# An antibody Fv against a Nocardioides ACT domain

The target is an ACT domain-containing protein from Nocardioides, possibly a single domain of it, and the binder is an antibody Fv.

Target: MTDQLPETLLITLSGKDRPGVTSTIFATLSRAGVEVVDIEQIVLRGRLILGVLVTAPRDWKKLSAAVVETAQALDMTVDVERGVGDNRSRAVAAPT

Starting design: VH: QVQLQQSGAELVRPGTSVKMSCKAAGYNFTYSAMGWIKQRPGHGLEWIGDIFAILGRTNYNEKFKVKATLTADTSSVTAYMQLSSLTSEDSAIYYCTRLDGNFLAYWGQGTLVTVSA VL: DIVMTQSPSSLAMSVGQKVTLSCKSSQSHLFGEIFGQLLAWYQQKPGQSPKMLVYFISKRYSGVPDRFIGSGSGTDFTLTISSVQAEDLADYFCQQQIGVTFTFGAGTKLELK

Computed backbone of the complex, before any changes:
């Protein structure tokens, strides 16, 4: 009997980098009561690429709608993908 | 143009409850959170809690968890706060405020509650 | 619990003088490097609701005059009014958010001499 990987939502945003985008998305997620599993942020050529992995709540479709609305108000492209797993699991790799 | 219109002043007796309203306009109420703030004369501002309208999810300051009940009605575009078991410590101005991400840019005009024996 | 300590509690100034208001947090923002610090300043004039002046430590809200200057980092923040005007008579509050929790300072009352 093995534990299953946790159900998660992967939220990806991209668009012009501006102050407050990341913190606004994080505030929305925090108020929804989800646990942030991981966050990755990259700025390339003035473009923000943000990935946020959260635990999937029961009402994940409503949360996804709220995140999409928030991102669109920030003029960001957004995708929300439900899945399983987190970034804590890695394939075993030989040293190189 | 964001507008938050709160219900009128309340004069109430100790031990009763009161329910106040905050009617919103000019933004997407359904996908936003509404916060509530207490201000007593000589005291600062205290965050009571917030409600995320589409989720119906509330977050409360522990100090107010038993005192306050937050609800929202997306069809009437109105948030409500009920305060129970009123005492003189509940006499204050209560503000609703739109949570614009992390910051409180839009405030209602306040509802004065006076608890008097 | 997070405590926001403001100083001074009150201050009397003449028109045209520079004033600096202090706000200290008992705890820094956990993700400040990634999210920026969630620190704001509000003005409340007598009989009115609070009005946001500054957010993200130093960003002026729309319509706020250039004389209002927010700064700081870590746990220490200031609001500077470079040349106080008669209409600046108000209470000033700092506010920090960590997670879903909002915490306000006790305020600074600015009075004119």
């Amino acid at each position: 009997m093995t534990d299953q990987l946790p159900e998660t939502l992967l939220i990806t945003l991209s668009g012009k980098d501006r102050p407050g985008v990341t913190s606004t998305i994080f505030a929305t997620l925090s108020r929804a009561g989800v646990e942030v599993v991981d966050i990755e942020q990259i700025v390339l050529r003035g473009r923000l690429i943000l990935g946020v992995l959260v635990t999937a709540p029961r009402d994940w479709k409503k949360l996804s709608a709220a995140v999409v609305e928030t991102a669109q108000a920030l003029d960001m492209t957004v995708d929300v993908e439900r899945g399983v797993g987190d970034n804590r699991s890695r394939a075993v790799a030989a040293p190189t | 143009q964001v507008q938050l219109q709160q219900s009128g002043a309340e004069l109430v007796r100790p031990g009763t409850s009161v329910k106040m309203s905050c009617k919103a306009a000019g933004y997407n109420f359904t996908y936003s959170a509404m916060g509530w703030i207490k201000q007593r004369p000589g005291h600062g501002l205290e965050w009571i809690g917030d409600i995320f309208a589409i989720l119906g999810r509330t977050n409360y300051n522990e100090k107010f968890k038993v005192k306050a009940t937050l609800t929202a009605d997306t069809s009437s575009v109105t948030a409500y706060m009920q305060l129970s078991s009123l005492t003189s410590e509940d006499s204050a101005i209560y503000y609703c405020t739109r949570l614009d991400g992390n910051f409180l840019a839009y405030w209602g005009q306040g509802t004065l509650v006076t608890v008097s024996a | 619990d997070i405590v926001m300590t403001q100083s001074p509690s009150s201050l009397a100034m003449s028109v045209g003088q520079k004033v600096t208001l202090s706000c200290k947090s008992s705890q820094s923002h956990l993700f400040g490097e990634i999210f920026g610090q969630l620190l704001a300043w509000y003005q409340q004039k007598p009989g009115q609701s609070p009005k946001m002046l500054v957010y993200f430590i130093s960003k002026r809200y729309s319509g706020v005059p250039d004389r209002f200057i927010g700064s700081g980092s870590g746990t220490d923040f200031t609001l500077t009014i470079s040349s106080v005007q008669a209409e600046d008579l108000a209470d000033y509050f700092c506010q920090q958010q960590i997670g879903v929790t909002f915490t306000f300072g006790a305020g600074t009352k600015l009075e004119l001499k």

Every structure and binding outcome here comes from a prediction model, and none from an assay. Numbering runs sequentially along each chain. Binder residues carry the label VH or VL, and unlabelled residues belong to the target.

The starting Fv lies across two target helices. On the first, VH D50, VH F52 and VH L99 gather around R31, while VL F35 covers T22, S23 and F26. On the second, VH Y31 rests against A65, A66 and E69. Each mutant is made from, and compared with, the best design so far, called the incumbent.

## 1. VH L99Y + G101L

With VH L99Y + G101L, the modelled interaction gets much stronger, and the mutant becomes the incumbent. Tyrosine keeps the old leucine's contact with R31. In CDR-H3, VH L101 gives up the glycine's backbone hydrogen bond to R31 but reaches T24, A73 and L74, plausibly burying nonpolar surface between the helices. VH N102 and VL V100 also gain hydrogen bonds. Neither swap can take sole credit.

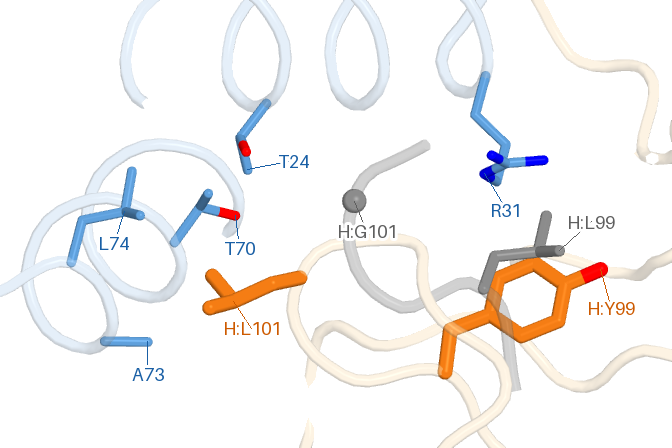
VH G101L + L99Y near target T24, R31, T70, A73 and L74, with old side chains gray, new ones orange and target residues blue. Dashes in these pictures mark polar contacts in a single prediction; the text counts only contacts that most of the models share.

## 2. VH Y31M + R57K + VL Q37T

The combination VH Y31M + R57K + VL Q37T is predicted to weaken binding. In CDR-H1, methionine retains A65 but loses the ring's contacts with A66 and E69. VL T37 lets go of G20, while VH K57 touches A32 as arginine did. Thinner coverage of the target may explain the decline.

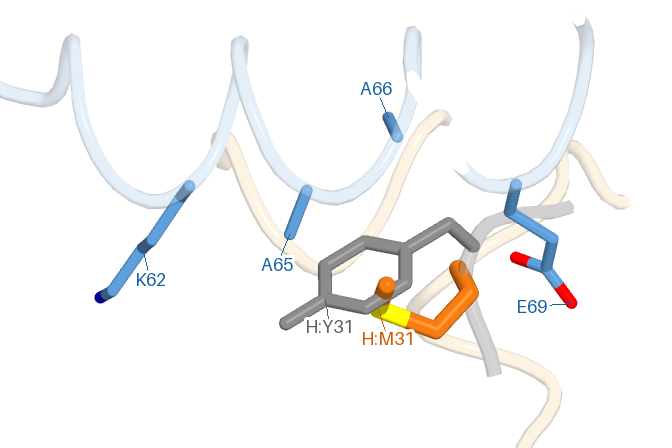
VH Y31M beside target K62, A65, A66 and E69.

## 3. VH F29L + L55T

The VH F29L + L55T mutant is less likely to bind, by the model. VH position 29 has no lasting target contact in either form. In CDR-H2, VH L55 lay against A32 and K62, whereas threonine only grazes D59, suggesting that a polar side chain serves this patch poorly.

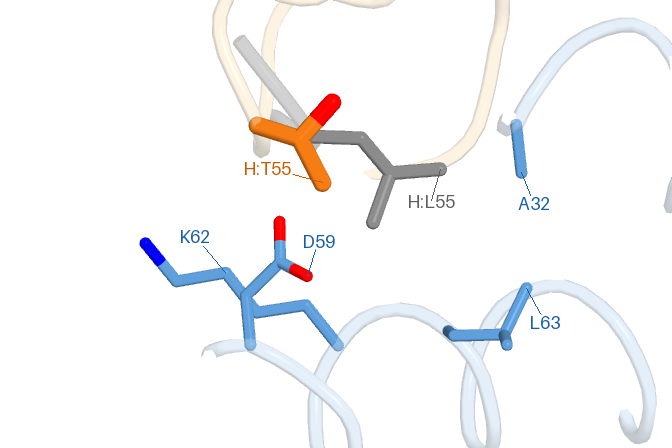
VH L55T with target A32, D59, K62 and L63.

## 4. VH L55K + VL I34K

Under VH L55K + VL I34K, predicted binding weakens sharply. The Fv adopts a different pose. VH K55 trades A32 and K62 for a salt bridge with E35, and VL K34 meets D75 instead of making a backbone hydrogen bond to S23. The new charges find acidic neighbours, apparently at the expense of the original fit.

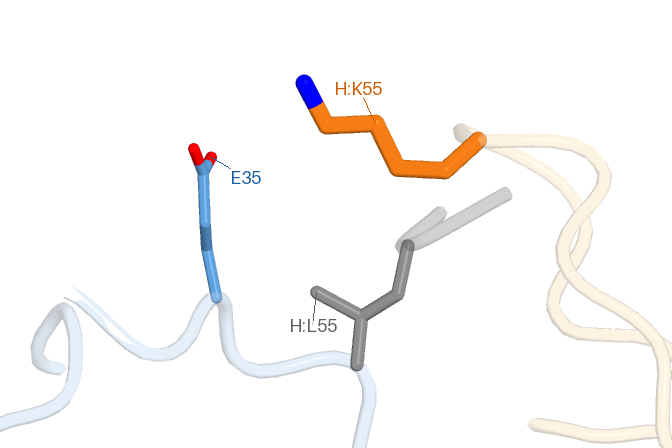
VH L55K and target E35, with the old binder laid onto the new pose.

## 5. VL I34M + Q97Y

The pair VL I34M + Q97Y leaves the Fv far less likely to bind, by the model. Methionine keeps the backbone bond to S23 and adds F26. In CDR-L3, tyrosine hydrogen-bonds to R31 and the A27 backbone, which glutamine only brushed. VL V100 loses its backbone bond to R31, perhaps through crowding, but the contacts do not account for so large a drop.

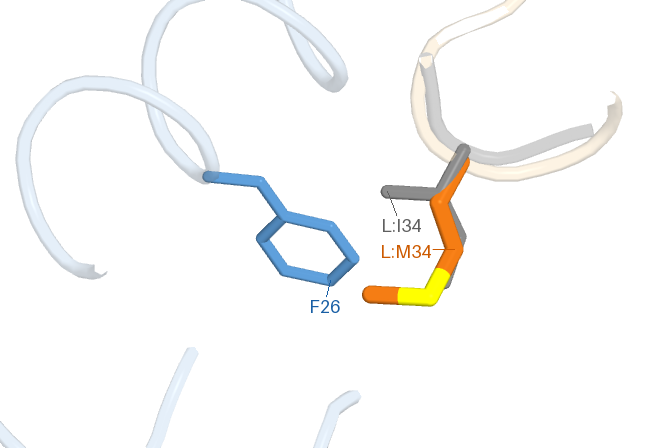
VL I34M next to target F26.

## 6. VH N59H + VL F56L

The modelled interaction gets weaker with VH N59H + VL F56L. Histidine touches R31 but lacks asparagine's hydrogen bond to its backbone. In CDR-L2, leucine keeps G20 without reaching L74 as the ring did. VH N102 also loses its bond to T24, and any of these losses could contribute.

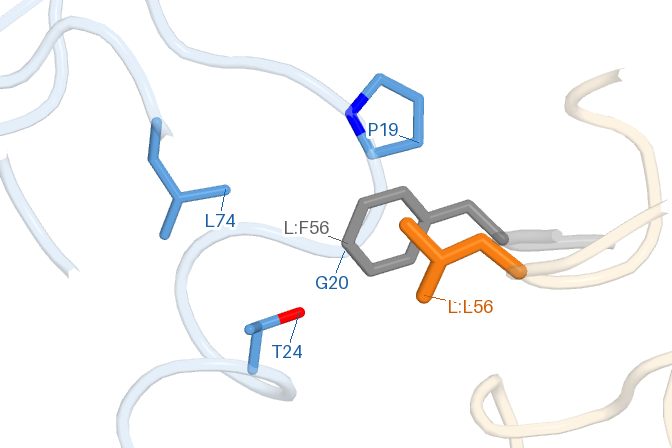
VL F56L with target P19, G20, T24 and L74.

## 7. VH R57K + N102E + VL F31L

Together, VH R57K + N102E + VL F31L are predicted to strengthen binding, giving a new incumbent. Glutamate drops asparagine's bond to the T24 backbone, keeps the one to T28, and turns the bond to R31 into a salt bridge. VH K57 still meets A32, and VL L31 just skims S23. Charge pairing is the likeliest cause, though it is not tested alone.

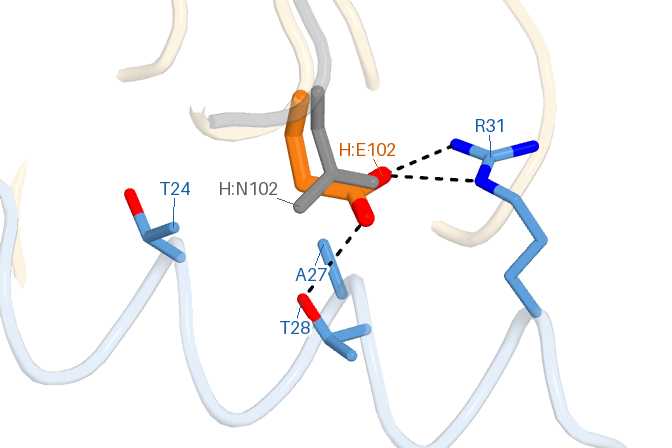
VH N102E among target T24, A27, T28 and R31.

## 8. VL G32A + F35Y

With VL G32A + F35Y, the Fv is more likely to bind, by the model, and both swaps are kept. In CDR-L1, alanine is as peripheral to S23 as glycine was. Tyrosine preserves the ring's contacts with T22, S23 and Q41 and gains a backbone-to-backbone hydrogen bond with S23. Since that bond does not use the hydroxyl, the benefit may come from a better-seated loop.

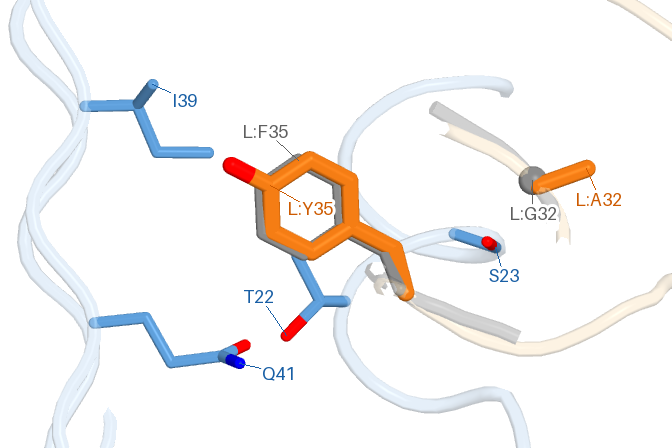
VL F35Y + G32A near target T22, S23, I39 and Q41.

## 9. VH D50E + K57L

The swaps VH D50E + K57L are predicted to weaken binding severely, and the model cannot place the Fv reliably. In the incumbent, VH D50 forms a salt bridge with R31 and VH K57 touches A32. Glutamate conserves the charge but may be too long for the site, although the leucine could equally be responsible.

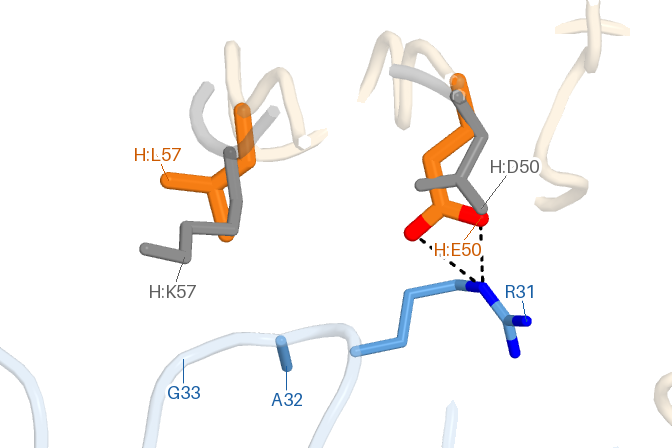
VH K57L + D50E with target R31, A32 and G33.

## 10. VH F29E + I54L + VL L38Y

The VH F29E + I54L + VL L38Y mutant is much less likely to bind, by the model, and its pose is uncertain. VH I54 had rested against K62, and VL L38 against S23, where tyrosine may be too bulky. VH F29 made no regular target contact, but a charge there could disturb its loop.

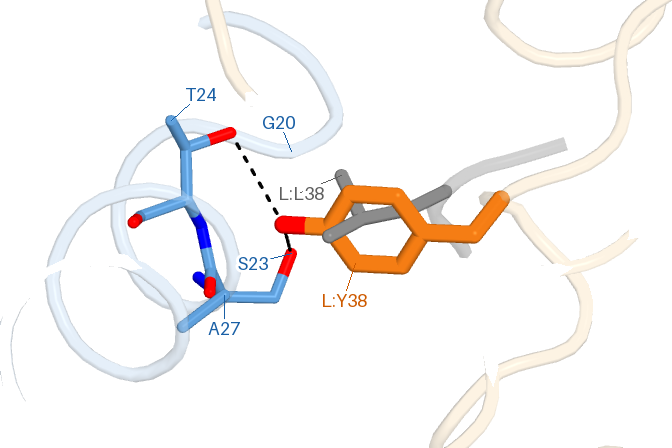
VL L38Y near target G20, S23, T24 and A27.

## 11. VH L55V + D100H

The modelled interaction gets stronger with VH L55V + D100H, which becomes the incumbent. Valine releases K62 but holds A32 and L63, and VH F52 gains T28. Histidine lightly touches A73, where aspartate had no persistent contact. Valine resembles the earlier threonine in shape, so nonpolar character may matter more than length, though the histidine could also explain the gain.

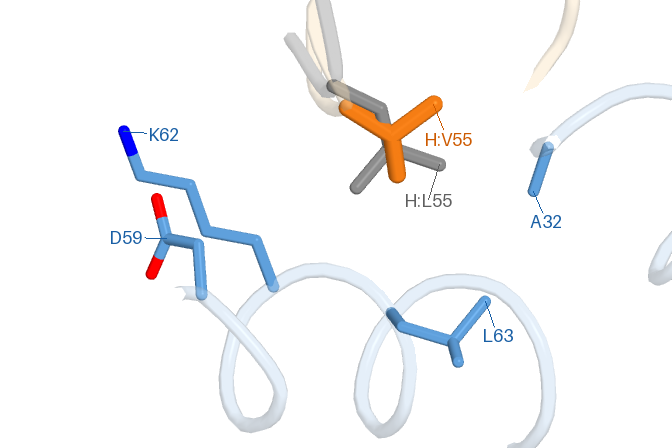
VH L55V with target A32, D59, K62 and L63.

## 12. VH I54F + E102V

Introducing VH I54F + E102V is predicted to weaken binding. Phenylalanine adds A65 to the existing K62 contact. Valine still touches T24 and A27, but can form neither glutamate's hydrogen bond to T28 nor its salt bridge with R31. Those polar links probably outweigh the extra packing.

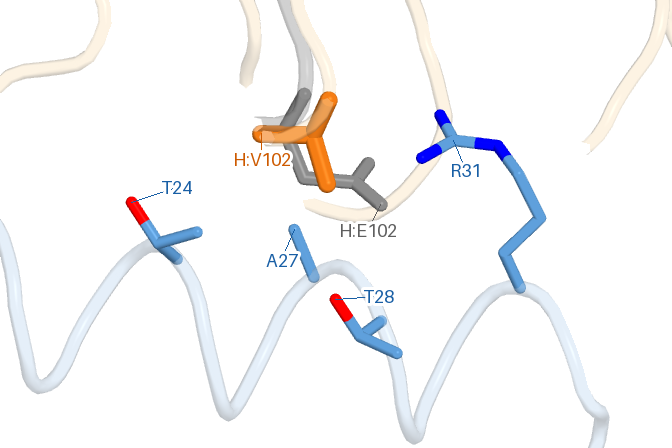
VH E102V among target T24, A27, T28 and R31.

## 13. VH K57P + VL F56L

With VH K57P + VL F56L, predicted binding falls steeply, and no dependable pose emerges. The lysine had covered A32 and G33, and the phenylalanine G20 and L74. VL F56L accompanied a milder decline in mutant 6, so proline's rigid backbone may add strain in CDR-H2.

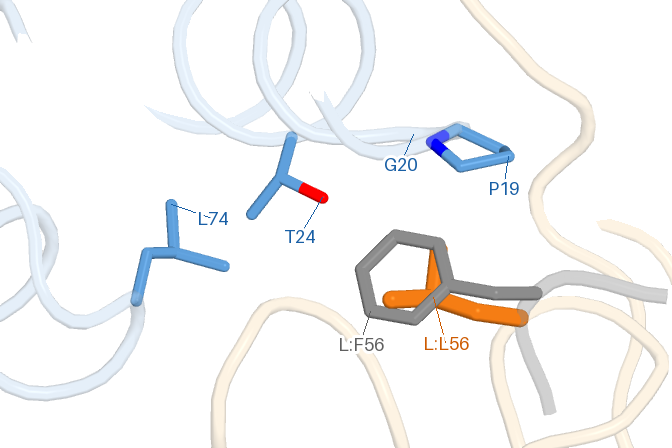
VL F56L beside target P19, G20, T24 and L74.

## 14. VH Y99Q + VL L38T

The Fv bearing VH Y99Q + VL L38T is far less likely to bind, by the model. Glutamine hardly reaches R31, and threonine hardly reaches S23, both of which the larger originals contacted. VL Y35 also loses T22 and Q41, and VL G36 its backbone bond to S23, suggesting that CDR-L1 loosens.

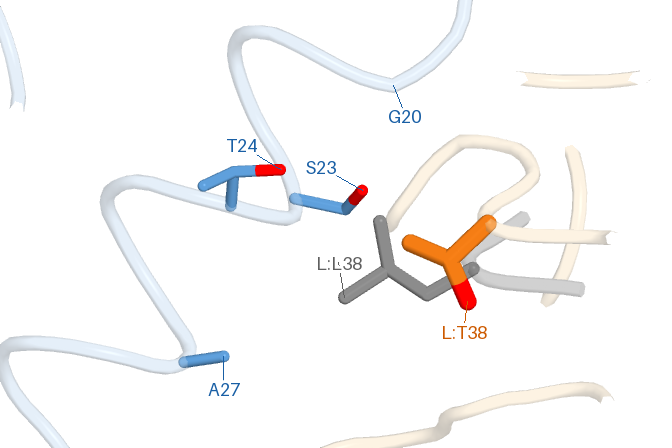
VL L38T near target G20, S23, T24 and A27.

## 15. VL Y35I + G99A

After VL Y35I + G99A, the modelled interaction gets weaker. Isoleucine only brushes S23, giving up the ring's contacts with T22 and Q41 and the backbone bonds to S23. VL Q37 gains a bond to G20, but VL G36 loses its own to S23. VL A99, like glycine, only skirts A27 and R31, so the missing ring is the likelier cause.

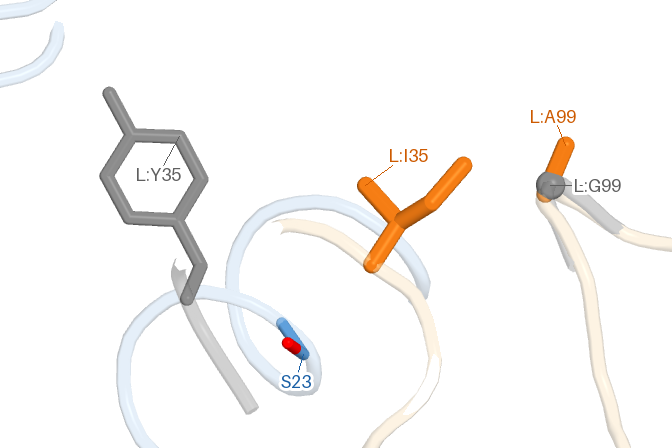
VL Y35I and target S23, with the old binder laid onto the new pose.

## 16. VH E102L + VL V100P

The pair VH E102L + VL V100P is predicted to weaken binding greatly, leaving the Fv's position unresolved. Leucine cannot reproduce glutamate's links to T28 and R31. Proline replaces a valine that touched S30 and R31 and hydrogen-bonded to R31 through its backbone. Both swaps probably undermine recognition of the same arginine.

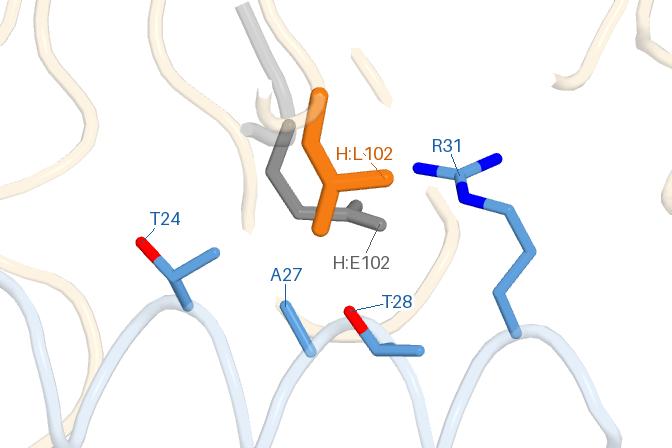
VH E102L among target T24, A27, T28 and R31.

## 17. VH N59K + L101E

For VH N59K + L101E, the modelled interaction gets far weaker, with no trustworthy pose. Lysine would put a positive charge beside R31, whose backbone the asparagine bonded. Glutamate would put a negative one where leucine covered T70, A73 and L74. Either mismatch could be costly.

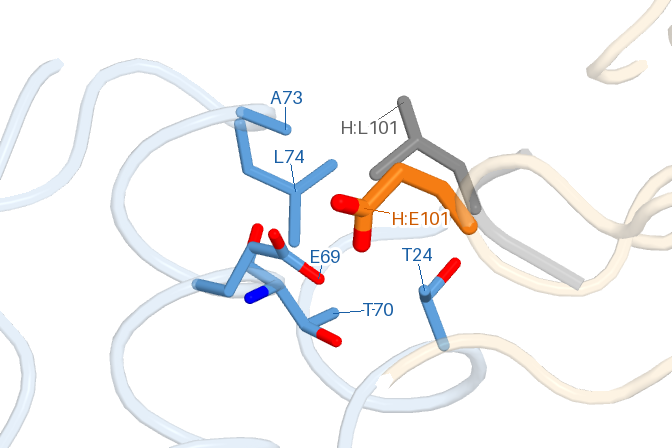
VH L101E with target T24, E69, T70, A73 and L74, the mutant laid onto the earlier design's pose.

## What the target wants

Mutant 11 is the best overall, with a confidently modelled interface and much stronger predicted binding than the start. It carries VH L55V + R57K + L99Y + D100H + G101L + N102E and VL F31L + G32A + F35Y.

Final design: VH: QVQLQQSGAELVRPGTSVKMSCKAAGYNFTYSAMGWIKQRPGHGLEWIGDIFAIVGKTNYNEKFKVKATLTADTSSVTAYMQLSSLTSEDSAIYYCTRYHLEFLAYWGQGTLVTVSA VL: DIVMTQSPSSLAMSVGQKVTLSCKSSQSHLLAEIYGQLLAWYQQKPGQSPKMLVYFISKRYSGVPDRFIGSGSGTDFTLTISSVQAEDLADYFCQQQIGVTFTFGAGTKLELK

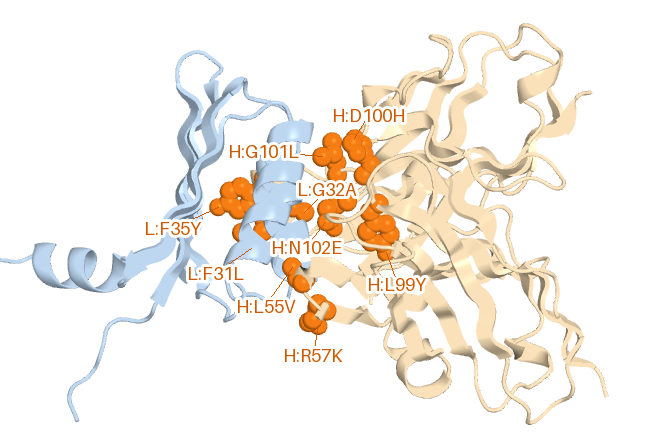
The final complex, with the target pale blue, the binder pale orange and side chains changed from the start as orange spheres.

The predictions favor enclosing the target's R31 with acidic VH D50 and VH E102, aromatic VH Y99 and VH F52, and hydrogen bonds from VH N59 and the VL V100 backbone. They favor nonpolar side chains at VH 101, against T70, A73 and L74, and at VH 55, against A32 and L63. Around S23, they prefer a ring at VL 35, leucine at VL 38 and intact CDR-L1 backbone bonds. Rings at VH 31 and VL 56 extend the coverage.

Because the swaps come in groups, the cautions are inferences. The predictions argue against polar or charged groups on the nonpolar patches, removing or lengthening the acids beside R31, adding bulk at VL 97, and placing proline at VH 57 or VL 100.